Substitutions in a helical minibinder directed at ClpS

The surface covered by the binder on the bacterial ATP-dependent Clp protease adapter protein ClpS comprised loops, neighbouring strands and part of a helix. It combined the rings of phenylalanine, proline and histidine with charged and polar side chains. All structures and binding effects described here were inferred by computation, and none was measured.

The target sequence was: MSGNNDRREDGSLLTRKRSKTRRPSRFKVLLHNDDFTSMEFVVAVLQQIFHMEGGRATQVMLQVHNTGIGVAGIYPHSIAETKVTQVLSAARRSEHPLQCSMEPE

The 84-residue starting minibinder was: MEAEEFKRRLERLVRDAGVVQSDTVRKAKRLLIKVYARRKRYGASEEALKDDMAHVIEVLYKKAGKQNANVRKLLRLLYRLVIA

Here is the predicted structure of the unmutated complex.
């Protein structure tokens, strides 16, 4: 926890907080599997928001499906936040409950 | 309400109401708990959290609740816990 203005906070989505560790510069953006979001929508998200080519997007979607979680990209903090918001907004517009989070690399 | 308390209260309501926890019901419940925790943590205001949860409830109704009475029971309990 590093507290503050980012009040919002940055790593707050990840809830890791105990010390005066150095601030991470890069964050993984993670897609979480659920049993209600179509595989096709996950591929579309990876292609359109994360700019993956179709083969890689399919590979990451299968990782999400088979292991429960997949890394969609790694970015500086502010860009990772934007990607999370974009995924959640797209899921809402398309009526999917797909979840997305970020955590330090 | 904190995400841990939300989870405890929802679990109690589900047990007390006799909701049959088939695999689909368990999957829906797990998702709802995760969504609540992430959205509350993401800094949503109380109103935004309720709106987001109402949206997820609607999606789950469409995807599973039309076909599963115990999912509908779960969603009704959650609606009362968070929305009402």
């Amino acid at each position: 926890m590093s507290g503050n203005n980012d009040r919002r906070e940055d790593g707050s989505l990840l809830t890791r907080k105990r010390s005066k560790t150095r601030r991470p510069s890069r964050f993984k953006v993670l897609l979480h599997n659920d049993d209600f979001t179509s595989m096709e929508f996950v591929v579309a998200v990876l292609q359109q928001i994360f700019h993956m080519e179709g083969g890689r997007a399919t590979q990451v979607m299968l990782q999400v499906h088979n292991t429960g979680i997949g890394v969609a990209g790694i970015y500086p903090h502010s860009i990772a936040e934007t990607k999370v918001t974009q995924v959640l907004s797209a899921a809402r517009r398309s009526e999917h409950p797909l979840q997305c989070s970020m955590e330090p690399e | 309400m904190e995400a841990e308390e939300f989870k405890r209260r929802l679990e109690r309501l589900v047990r007390d109401a006799g909701v049959v926890q088939s695999d689909t019901v368990r999957k829906a419940k797990r998702l709802l708990i995760k969504v609540y925790a992430r959205r509350k943590r993401y800094g949503a205001s109380e109103e935004a959290l309720k709106d987001d949860m109402a949206h997820v409830i609607e999606v789950l109704y469409k995807k599973a609740g039309k076909q599963n009475a115990n999912v509908r029971k779960l969603l009704r309990l959650l609606y009362r816990l968070v929305i009402a």

In the starting model, helix 2 of the binder lay against target residues His32, Asp34, Asp35, Phe36, Pro97 and Gln99. Helix 3 also met Phe36 and Pro97, and extended over the target's Arg92, Glu95 and His96. Each substitution was made in the best binder so far, termed the reference, and judged against it.

Predicted binding of ClpS deteriorated after p.Arg41Leu. Binder Arg41, in helix 2, had no persistent contact with the target, yet the leucine variant could not be placed reliably. The substitution exchanged a positive charge for a hydrophobic group, but no specific contact explained the decline.

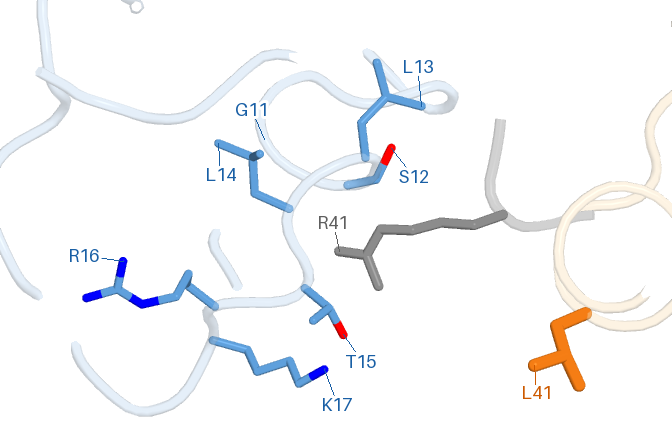
The p.Arg41Leu variant is laid onto the earlier pose near target residues Gly11 to Lys17, with the old side chain in gray, the new in orange and the target's residues in blue. Here and below, any dashes link polar atoms that lie close in one sampled model; the discussion ignores those that don't recur across predictions.

The modelled affinity conferred by p.Val59Glu trailed that of the reference. In helix 3, the valine had rested against target Glu95, His96 and Pro97. Glutamate lost the His96 contact and brought a negative charge close to Glu95. Repulsion probably outweighed the new contacts from binder Arg38 to target Gln99 and from binder Lys63 to target Pro97.

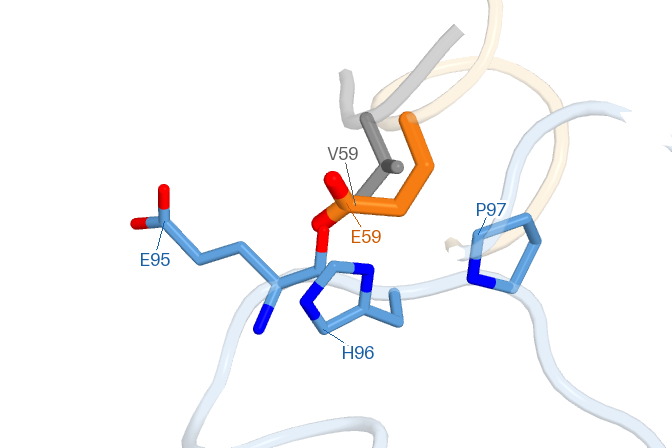
The p.Val59Glu substitution is shown with target Glu95, His96 and Pro97.

Our model suggested that p.Val35Ala did not appreciably affect recognition of the target. The helix 2 valine had lain against target Gln99, which the shorter alanine only grazed. This packing apparently contributed little, and the starting design remained the reference.

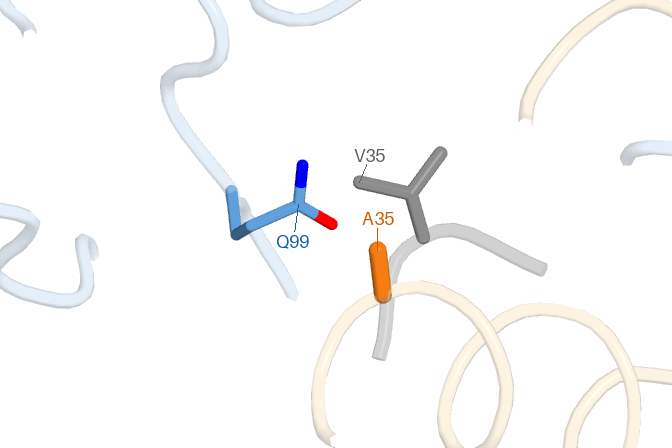
The p.Val35Ala substitution is shown beside target Gln99.

Computed binding remained comparable after p.Lys27Met. Both side chains reached from helix 2 to lie against target Asp35 and Phe36, suggesting that the aliphatic portion of lysine mattered more than its charge. A hydrogen bond also appeared between binder Tyr42 and the backbone of target Met102, without net benefit, and lysine was retained.

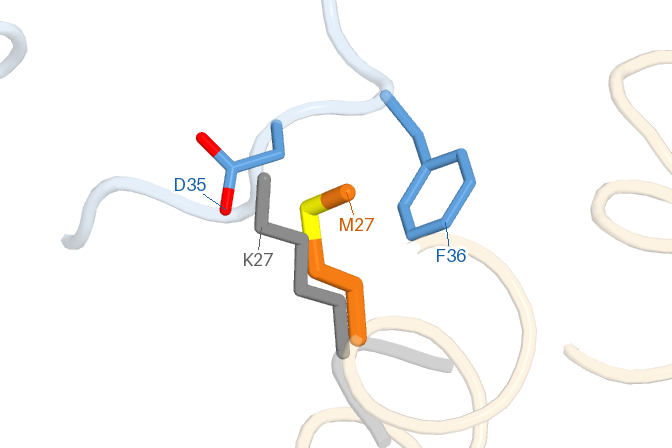
Target Asp35 and Phe36 are drawn beside p.Lys27Met.

The predicted affinity conferred by p.Ala28Met roughly equalled that of the reference. Alanine at this helix 2 position already touched target Phe36, and methionine found no further partner. The extra bulk seemed to be tolerated without being useful, and it was not carried forward.

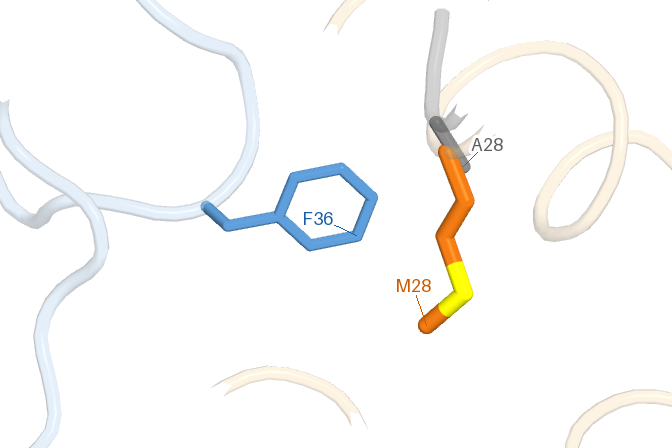
The p.Ala28Met substitution is shown with target Phe36.

Our model suggested that p.Ala64Met hindered recognition of ClpS. The helix 3 alanine had scarcely reached target Phe36, whereas methionine settled against the ring. The contacts alone did not account for the loss, although a longer side chain may have crowded a residue already surrounded by both binder helices.

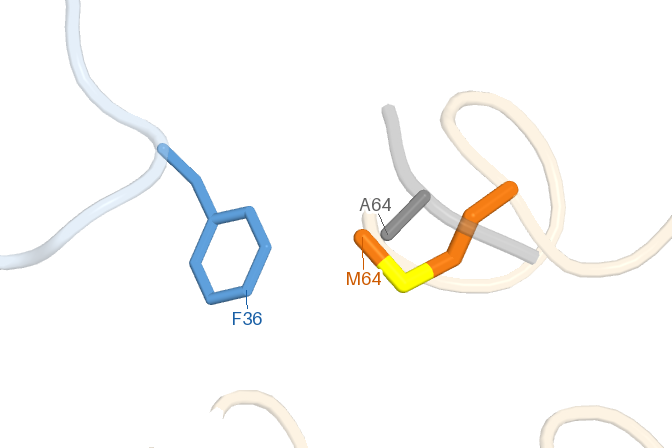
Target Phe36 is drawn beside p.Ala64Met.

Predicted binding improved after p.Tyr42Gln, and this design became the reference. The helix 2 tyrosine had made no sustained target contact, while glutamine lightly brushed target Ser101. A smaller, flexible amide may have suited this polar strand better than an aromatic ring, but so faint a contact offered only a partial explanation.

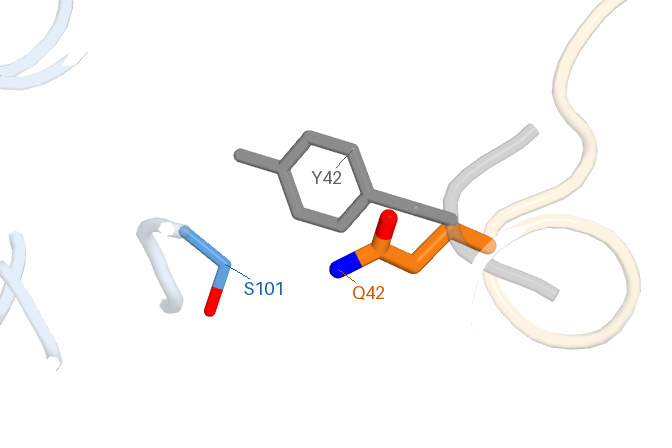
The p.Tyr42Gln substitution is shown near target Ser101, with the old binder laid onto the new pose.

The computed affinity conferred by p.Leu60Tyr fell far below that of the new reference. The helix 3 leucine had sat against target Phe36, and with tyrosine no dependable binding arrangement emerged. A larger, rigid ring bearing a hydroxyl group probably fitted poorly into this hydrophobic contact.

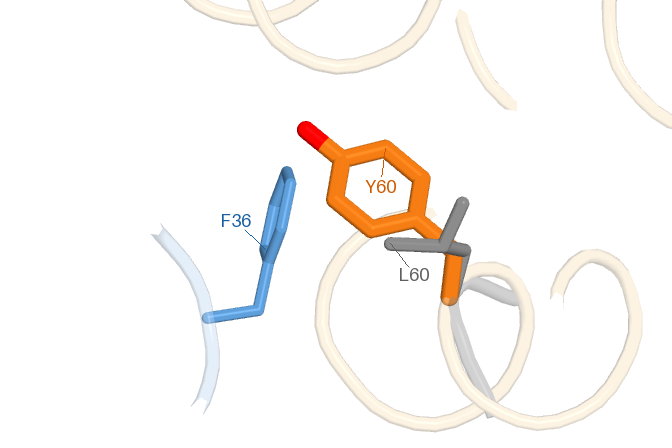
The p.Leu60Tyr variant is laid onto the earlier pose beside target Phe36.

Our model suggested that p.Leu60Met severely hindered recognition. Methionine preserved the contact with target Phe36, although binder Ala28 lost touch with that ring. Since both an aromatic and a flexible, unbranched replacement fared badly, the position appeared to depend on the particular shape of leucine as well as its hydrophobicity.

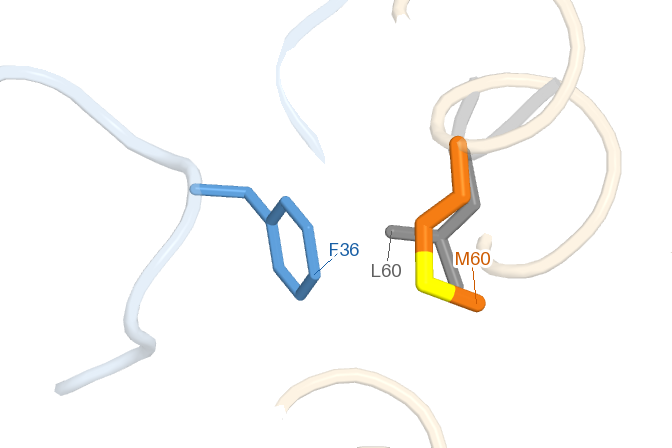
The p.Leu60Met substitution is shown with target Phe36.

Modelled binding improved greatly after p.Arg38Ile, which joined p.Tyr42Gln in the reference. The helix 2 arginine had leaned on target His32 and hydrogen-bonded to target Gln99, whereas isoleucine packed against both. Binder Gln42 now rested on target Ser101 and formed a hydrogen bond with the backbone of target Met102. A compact, branched side chain plausibly allowed the helix to sit more snugly on the strands. Binder Ala28 again parted from target Phe36, so that loss alone was unlikely to explain the result for p.Leu60Met.

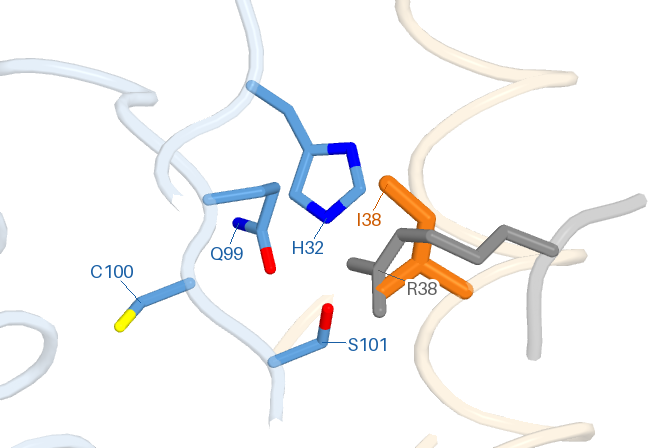
Target His32, Gln99, Cys100 and Ser101 are drawn around p.Arg38Ile.

The predicted affinity conferred by p.Asp52Gln exceeded that of the reference, and the substitution was carried forward. The helix 3 aspartate had formed a salt bridge with target Arg92. Glutamine held the same partner through a hydrogen bond and also reached target Gln99, while binder Arg39 gained hydrogen bonds to Gln99 and the backbone of target Cys100. This wider polar network probably more than repaid the lost charge pairing, particularly as binder Asp51 still supplied a salt bridge to Arg92.

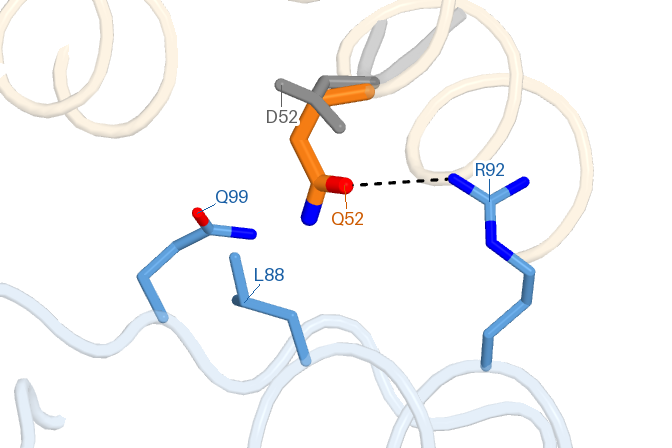
The p.Asp52Gln substitution is shown with target Leu88, Arg92 and Gln99.

Our model suggested that p.His55Tyr left recognition essentially unchanged. The helix 3 histidine had lain along target Arg92 and hydrogen-bonded to the backbone of target His96. Tyrosine kept these interactions, adding packing against His96 and a hydrogen bond to the backbone of target Ala91. However, target Gln99 lost its hydrogen bond with binder Arg39 and its packing with binder Gln52, and binder Val56 left target Pro97. Gains and losses appeared to cancel, and histidine was kept.

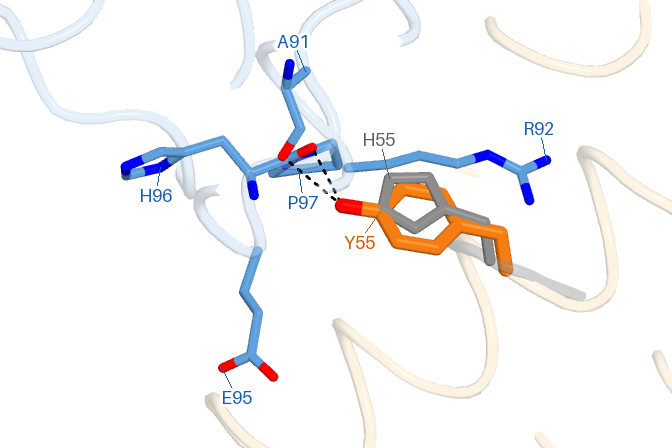
Target Ala91, Arg92, Glu95, His96 and Pro97 are drawn around p.His55Tyr.

Computed binding remained comparable after p.Leu31Ile. From helix 2, leucine had spanned target Asp34, Phe36 and Pro97. Its isomer no longer reached Pro97, and the hydrogen bond from binder Gln52 to target Arg92 also lapsed. The remaining packing seemed sufficient, but the reference was not displaced.

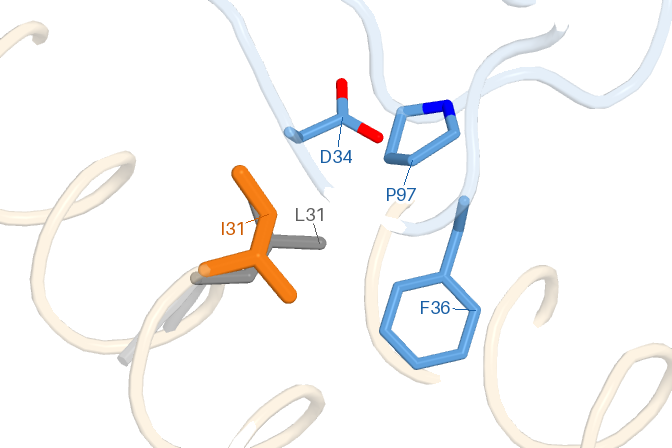
The p.Leu31Ile substitution is shown with target Asp34, Phe36 and Pro97.

The expected affinity conferred by p.Arg30Lys approximately matched that of the reference. Either helix 2 side chain formed a salt bridge with target Asp35, which suggested that the two positive groups were interchangeable here. Arginine stayed in place.

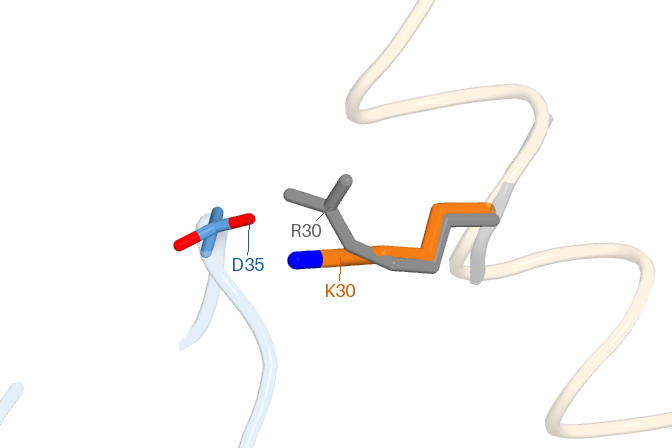
Target Asp35 is drawn beside p.Arg30Lys.

Our model suggested that p.Lys34Arg had little effect on recognition. The helix 2 lysine had rested on target His32 and hydrogen-bonded to the backbone of target Asn33. Arginine gave up the packing but preserved the bond, which may have been enough at this position. It was not adopted.

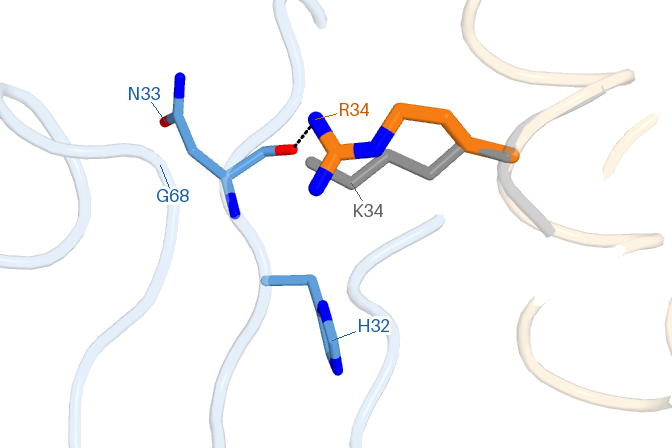
The p.Lys34Arg substitution is shown with target His32, Asn33 and Gly68.

Predicted binding remained similar after p.Leu31Trp. Like leucine, tryptophan contacted target Asp34 and Pro97, but it exchanged the target's Phe36 for His32, Asn33 and Gln99 and hydrogen-bonded to the Pro97 backbone. Binder Lys34 meanwhile lost its hold on target His32 and Asn33. The indole thus seemed partly to take over surface that a neighbour had already covered, and leucine was retained.

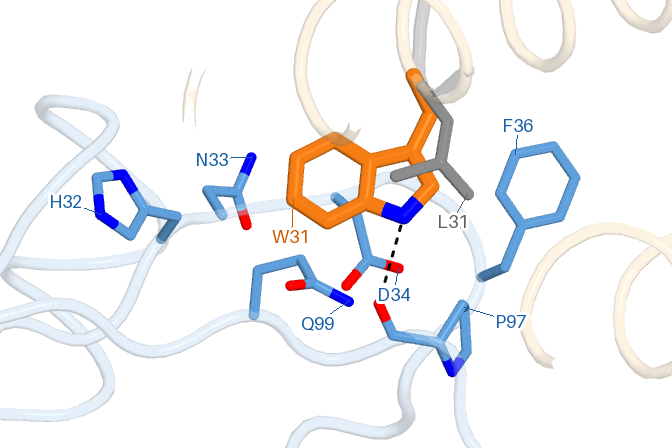
Target His32, Asn33, Asp34, Phe36, Pro97 and Gln99 are drawn around p.Leu31Trp.

The best design overall was p.Arg38Ile + p.Tyr42Gln + p.Asp52Gln. Its predicted binding was far better than that of the starting design, and its interface was modelled with confidence.

Its sequence was: MEAEEFKRRLERLVRDAGVVQSDTVRKAKRLLIKVYAIRKRQGASEEALKDQMAHVIEVLYKKAGKQNANVRKLLRLLYRLVIA

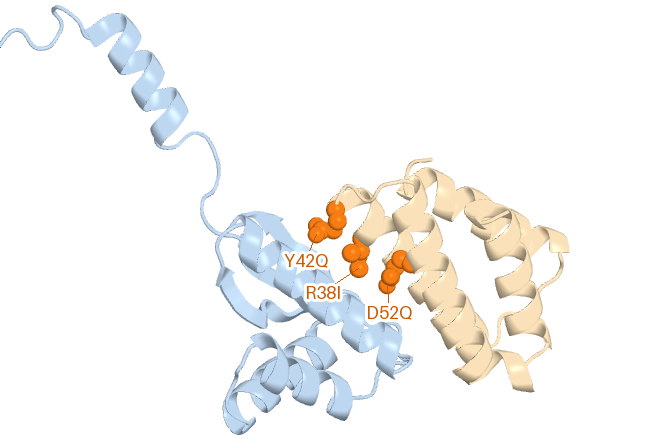
The whole final complex is shown with ClpS in pale blue, the binder in pale orange and the side chains of p.Arg38Ile + p.Tyr42Gln + p.Asp52Gln as orange spheres.

Taken together, the predictions favoured a closely fitted hydrophobic centre over target Phe36 and Pro97, provided by binder Leu31, Val56, Val59 and Leu60. Position 60 strongly preferred leucine to either alternative examined, whereas position 31 also accepted isoleucine or tryptophan. Along the target strands, they favoured a branched hydrophobic residue at binder position 38, against target His32 and Gln99, and glutamine at binder positions 42 and 52. In that arrangement, binder Arg39 and Gln42 hydrogen-bonded to the target backbone, and binder Gln52 linked target Arg92 and Gln99.

Around this centre, the favoured design paired complementary charges: binder Arg30, for which lysine also served, with target Asp35, binder Asp51 with target Arg92, and binder Lys62 with target Glu95, although positions 51 and 62 were never varied. The replacements examined at binder positions 27, 28, 34, 35 and 55 brought no clear gain, even where they added contacts. The predictions argued against a negative charge at binder position 59 beside target Glu95, leucine in place of binder Arg41, and, next to target Phe36, methionine at binder position 64 or tyrosine or methionine in place of Leu60.